Nanobody variants against a Cellulophaga arsenate reductase

The starting design is a 120-residue nanobody that sits against arsenate reductase from Cellulophaga mainly through CDR2 and the adjoining framework. All structures and effects on binding described here come from computational prediction, not laboratory measurement.

Target sequence: MGVISTNKNKITLFYNSENSIGKQCYGYVQASDKEVLGIDISKTNITGTQWAELAEKLEIPVKQLIDTEHPDFVELYGDKAIDMEAHDWIKILDKNPKLVQFPVLVFGENYYQLTSGADFKKYLEANSAGIEKK

Starting nanobody sequence: QVQLVESGGGMVQPGGSLRLSCAASGFTVSDYVTSWVRRAPGKGPEWVSSILGHINIVLYADSVKGRFTISRDNAKNTLYLQMNSLKPEDTALYYCAKGSPDKLHEYEDWGQGTQVTVSS

The predicted pose of the binder on its target:
Amino acid sequence: MGVISTNKNKITLFYNSENSIGKQCYGYVQASDKEVLGIDISKTNITGTQWAELAEKLEIPVKQLIDTEHPDFVELYGDKAIDMEAHDWIKILDKNPKLVQFPVLVFGENYYQLTSGADFKKYLEANSAGIEKK
Amino acid sequence: QVQLVESGGGMVQPGGSLRLSCAASGFTVSDYVTSWVRRAPGKGPEWVSSILGHINIVLYADSVKGRFTISRDNAKNTLYLQMNSLKPEDTALYYCAKGSPDKLHEYEDWGQGTQVTVSS
């Protein structure tokens, strides 16, 4: 049993247990042989500025944390998303953290956004320093 | 030996503020998930806030978001909880805890707690 700081290969997964991508990714991560700290964002809150910091580490724009096609987003914001600026997205995330639809995987010093369960397997292999495939 | 000693509790009126401290020894706070947990009279433990070790991400329960701020001072090996806009329902014994590596809401070590009472 390791701790986050003493085991740099430990996986941290930010996910939403109330959506299908979140459940799927959590299942794949739990089935791996890595030590996993799962952060269920439906039961905890990360601030909008911290989501922006995660987006920076992922090298994506803040708005890409949100699935803007999701019915929950469309109901709240409709077509206004087209004209939103970066600070608007941060405010949206601060008020509505559950709109983060895609899991964020932290493995060692690397940050990944998962859009499917299959993404996890790909990134796990990349961080395992050349563990053979097939 | 791991030890966690909370302080800074007290009585305060609704809308007031308190700052809790947790002096840690036997481990380095920046190396672990560390948390504030509270126990209101007649209730089980309720998770309040955590800092995720070296990645320095902070997490909050819905009930305290926007009002409480968790922080730490690595030089003093001390965890803090700044509590603003306090409500009567924040009345509880507040504990600082060293987290389990496997689950956010599982704790390996606890302090003795510091009492926070919010009343008119």

Numbering is sequential along each chain and follows no antibody scheme. Binder residues L52, I55, I57 and L59 cover a hydrophobic patch made of the target's strand residues F14 and I39, loop residue I46 and helix residue L54. Binder L104, in CDR3, also reaches target I39. In the framework, W47 rests on target T44, while Y60, D62 and K65 gather around target N45.

The first variant changes V to A at position 58, in CDR2, where the valine lies against Q50 on a target helix. Think of this mutation as a large upgrade to predicted binding. The alanine only grazes target N45, I46 and Q50, so the gain may come from removing a side chain that branches awkwardly close to the backbone. This variant becomes the running best.

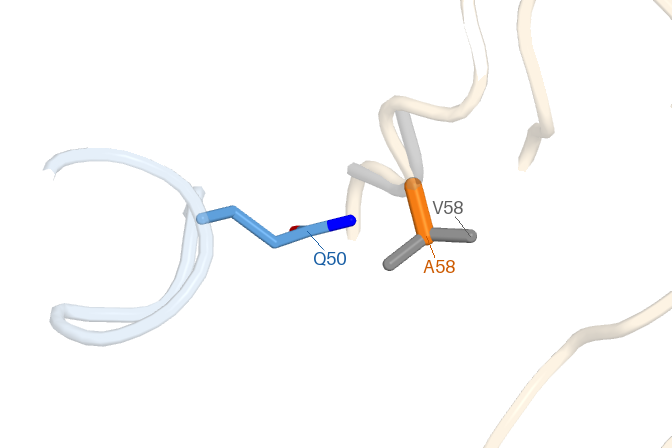
V to A at position 58 beside target Q50, with the old side chain gray, the new one orange and the target blue. Each close-up shows one of several predicted models, with close polar atoms joined by dashes; a bond that most other predictions lack is treated as absent in the text.

The next variant pairs K to G at position 103 with E to D at position 108, both in CDR3. The lysine brushes target L37, and the glutamate has no steady partner. Against the target, the pair makes for a far worse predicted binder, with no reliable pose. Glycine may loosen the loop, but the two effects cannot be separated.

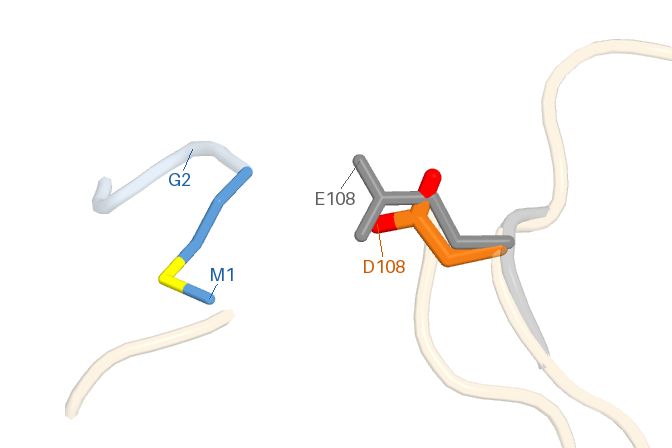
E to D at position 108, overlaid on the earlier design's pose, with target M1 and G2.

Also in CDR3, P to Q at position 101 replaces a proline that lightly touches target L37. The mutation is roughly neutral for predicted binding and is not kept. The glutamine gains a backbone-mediated hydrogen bond to target K10, which apparently adds little.

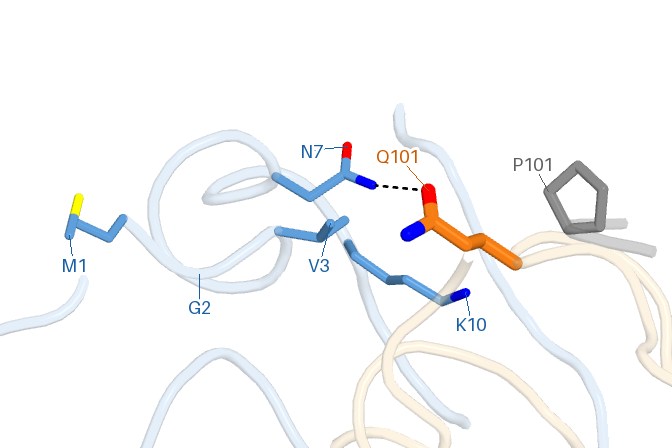
P to Q at position 101, with target residues including N7 and K10.

Another variant combines N to S at position 56, in CDR2, with P to F at position 101. The asparagine skims target Q50 and E53, as the proline does L37. According to the prediction, these mutations make the binder about as good at holding the target as before, and neither is kept. The serine still skims Q50, while the phenylalanine spreads over target K10, I11, E35, V36 and L37. Binder L52 and Y60 also pick up target L37 and T47, respectively. The added contacts do not explain the unchanged result.

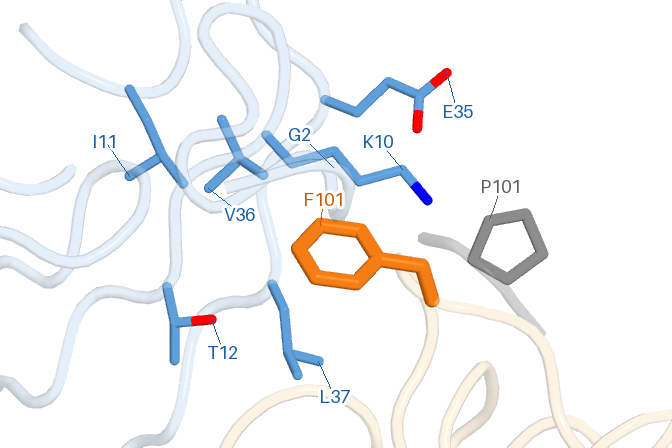
P to F at position 101, with target residues including K10, I11, E35, V36 and L37.

Y to W at position 32, in CDR1, comes together with L to W at position 52, in CDR2. The tyrosine has no consistent target contact, whereas the leucine rests on target F14. Computationally, this variant binds very unfavorably compared with the running best. It cannot be placed with confidence. Tryptophan may be too bulky at position 52, although the mutation at position 32 could contribute.

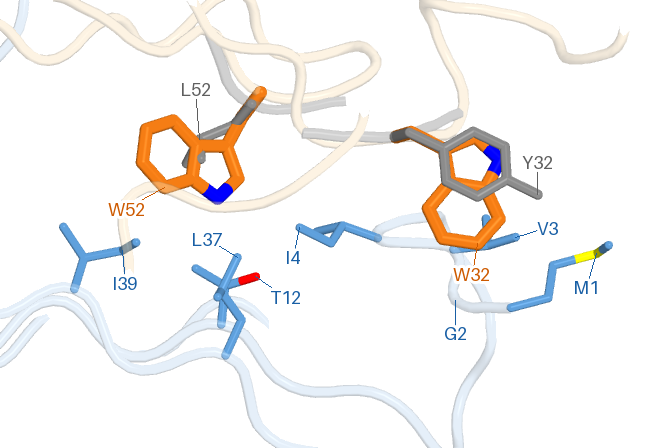
L to W at position 52 and Y to W at position 32, overlaid on the earlier design's pose, with target residues including T12, L37 and I39.

L to K at position 52 alone replaces the same leucine next to target F14. Predicted binding after this mutation is far worse than that of the running best. No dependable pose emerges, plausibly because burying a charge in a hydrophobic patch is costly.

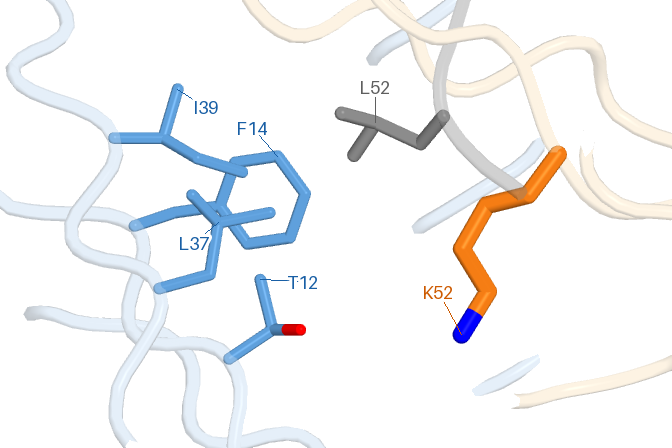
L to K at position 52, with target T12, F14, L37 and I39.

L to Y at position 52 puts an aromatic ring where the leucine meets target F14. Think of it as a large downgrade to predicted binding. The pose is again uncertain, and the likely reason is that this site suits a compact aliphatic side chain better than a broad ring.

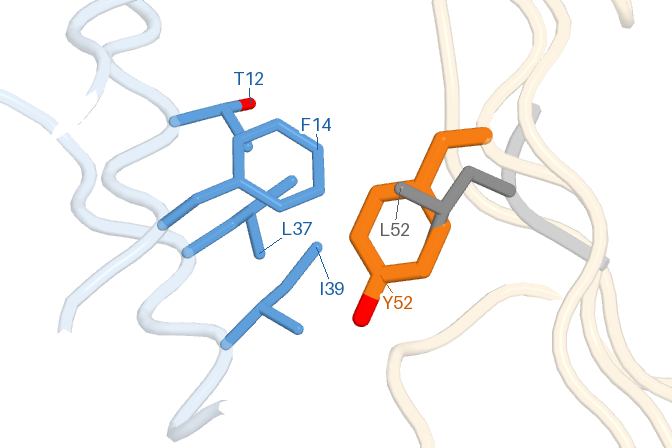
L to Y at position 52, with target T12, F14, L37 and I39.

The next variant carries D to W at position 31, in CDR1, and I to W at position 55, in CDR2. The aspartate has no steady partner, while the isoleucine lies on target strand residues F14 and V106. Against the target, the pair makes for a much worse binder in the prediction, without a trustworthy pose. Crowding near F14 is possible, but neither tryptophan is tested alone.

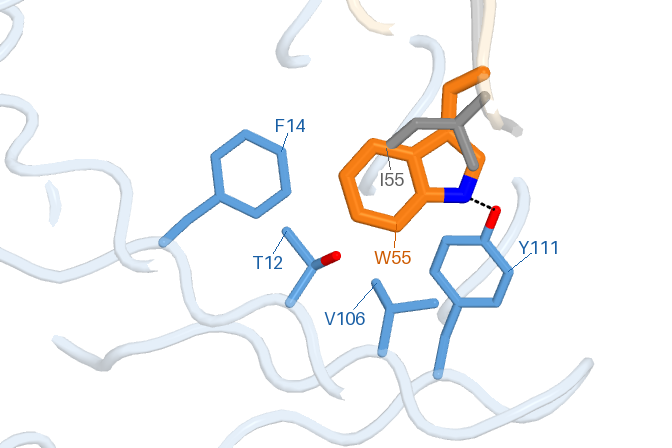
I to W at position 55, with target T12, F14, V106 and Y111.

L to I at position 52 is then combined with A to Y at position 58. The leucine contacts target F14, and the alanine grazes target N45, I46 and Q50. The combination is favorable for predicted binding and becomes the running best. The isoleucine reaches target F14, L37 and I39, while the tyrosine lies along Q50 and forms a backbone-mediated hydrogen bond to it. Binder H54 and I55 gain contacts with target K10 and T12, respectively. Fuller coverage of the strands and helix may explain the gain, though neither mutation can take sole credit.

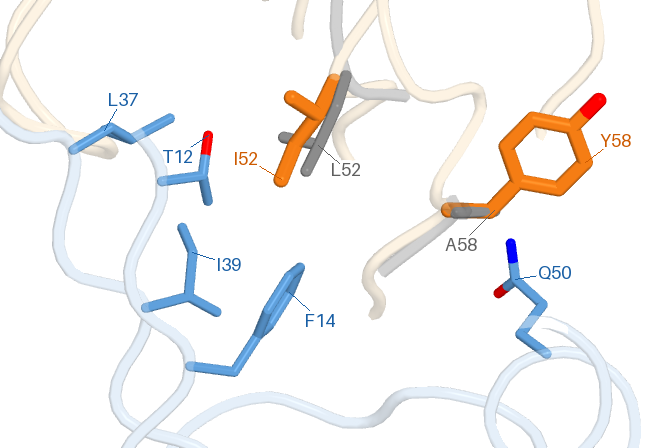
L to I at position 52 and A to Y at position 58, with target T12, F14, L37, I39 and Q50.

Y to T at position 58 exchanges the ring lying along target Q50 for a small polar side chain. According to the prediction, this makes the binder far worse at holding the target. Threonine keeps the backbone-mediated bond and adds another hydrogen bond to Q50, but the packing there disappears, as does the contact of binder H54 with target K10. The extra bond apparently cannot offset a poorer shape.

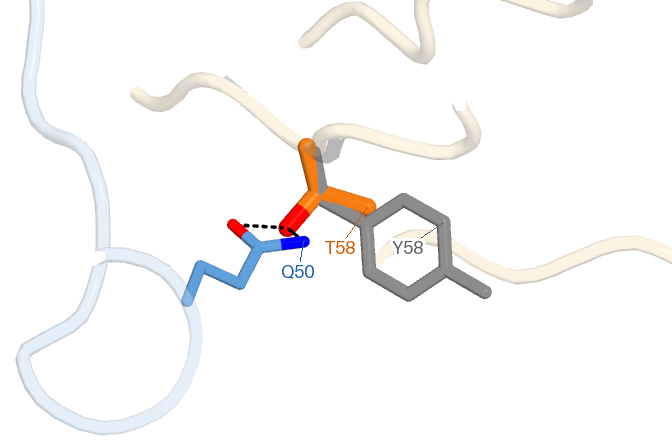
Y to T at position 58, with target Q50.

I to L at position 57 alters a CDR2 residue nestled among target F14, I46, Q50 and L54. Computationally, the binder carrying it binds much less favorably than the running best. No reliable pose is found. Since the two side chains are equal in size and similarly hydrophobic, the site probably discriminates by shape.

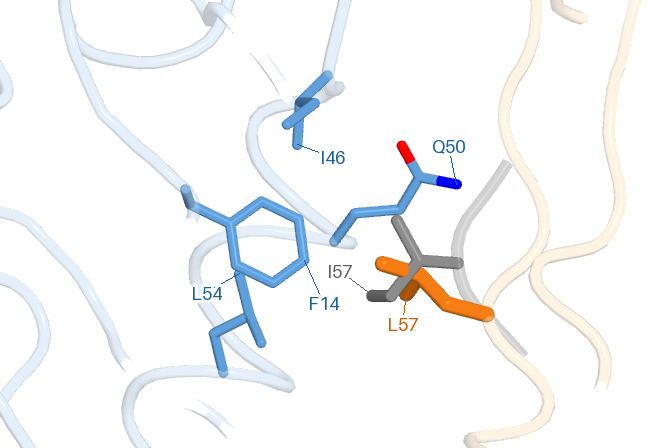
I to L at position 57, with target F14, I46, Q50 and L54.

Y to V at position 58 puts the starting residue in place of the tyrosine on target Q50. Modelled binding is then far worse than that of the running best. Valine still touches Q50 but loses the backbone-mediated bond. Valine and threonine both branch at the beta carbon, unlike alanine and tyrosine, which suggests that this branching is the liability here.

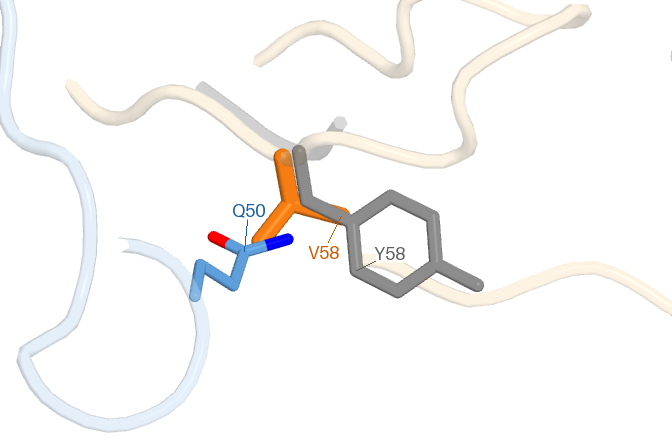
Y to V at position 58, with target Q50.

D to L at position 31 is paired with I to L at position 57. In the running best, the aspartate touches and hydrogen-bonds to target N7, and the isoleucine contacts target F14, I46, Q50 and L54. Think of the pair as a steep downgrade to expected binding. The pose is unresolved, as it is with the position 57 mutation alone, so the result says little about position 31.

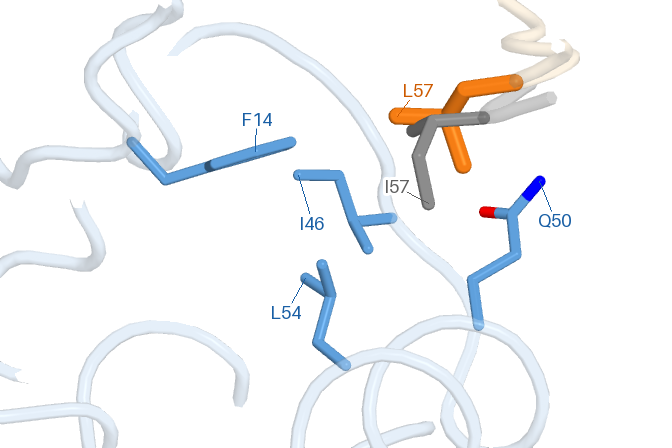
I to L at position 57 in the paired variant, with target F14, I46, Q50 and L54.

D to T at position 102 changes a CDR3 aspartate that sits against E35, an acidic residue on a target strand. Against the target, this makes for a better predicted binder, which becomes the running best. The threonine rests on target V36, while binder I57 loses its contact with target I46. Relief of repulsion between two negative charges is the likely benefit.

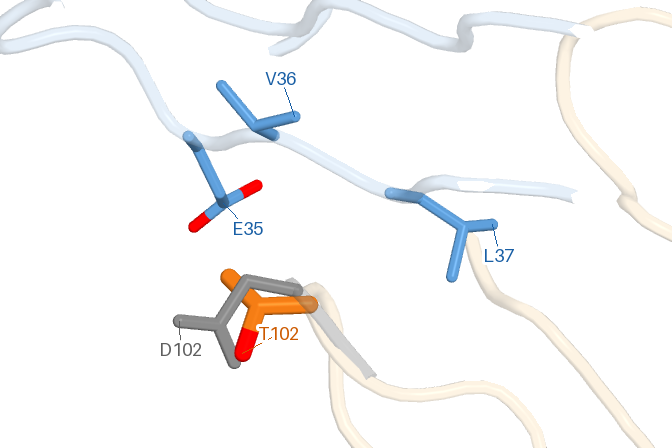
D to T at position 102, with target E35, V36 and L37.

I to Y at position 57 replaces the isoleucine now lying on target F14 and L54. The mutation is strongly unfavorable for predicted binding. It leaves no convincing pose, consistent with a closely fitted site that accommodates neither leucine nor a larger ring.

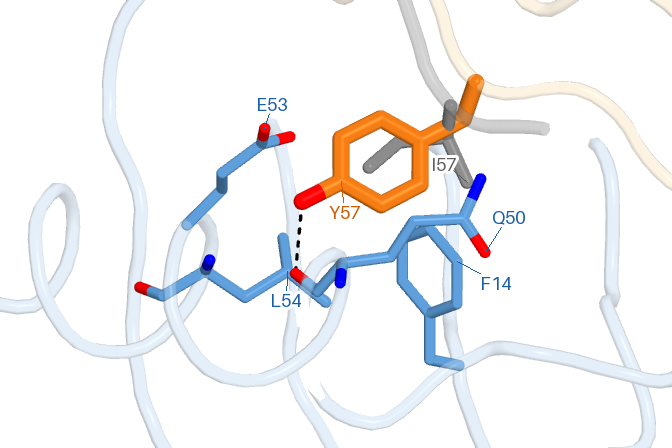
I to Y at position 57, with target F14, Q50, E53 and L54.

The best design overall differs from the start by L to I at position 52, V to Y at position 58 and D to T at position 102. It is predicted to bind far better than the start, and its interface is modelled with confidence.

Final nanobody sequence: QVQLVESGGGMVQPGGSLRLSCAASGFTVSDYVTSWVRRAPGKGPEWVSSIIGHINIYLYADSVKGRFTISRDNAKNTLYLQMNSLKPEDTALYYCAKGSPTKLHEYEDWGQGTQVTVSS

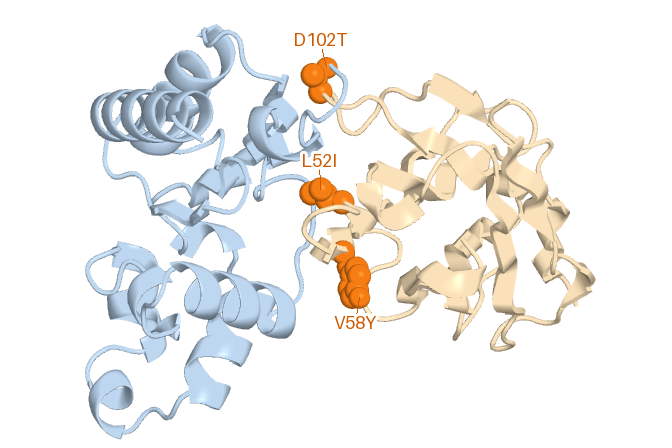
The whole final complex, with the target pale blue, the binder pale orange and the side chains that differ from the start as orange spheres.

The predictions favor a binder that covers the patch around target F14 with compact aliphatic side chains: isoleucine at positions 52, 55 and 57, supported by L59 and L104 on target I39. Beside target Q50, they favor tyrosine at position 58, and even alanine outranks valine there. Near target E35, they favor uncharged threonine over aspartate at position 102. Binder W47, Y60, D62 and K65 contact the target loop at T44 and N45 in both the starting and final designs, although no variant tests them.

The predictions argue against lysine or large rings at position 52, leucine or tyrosine at position 57, and valine or threonine at position 58. Tryptophan at position 55 and glycine at position 103 are suspect, but appear only alongside other mutations. Extra contacts at position 101 bring no evident benefit, so this target appears to reward matching shape and charge more than added contact alone.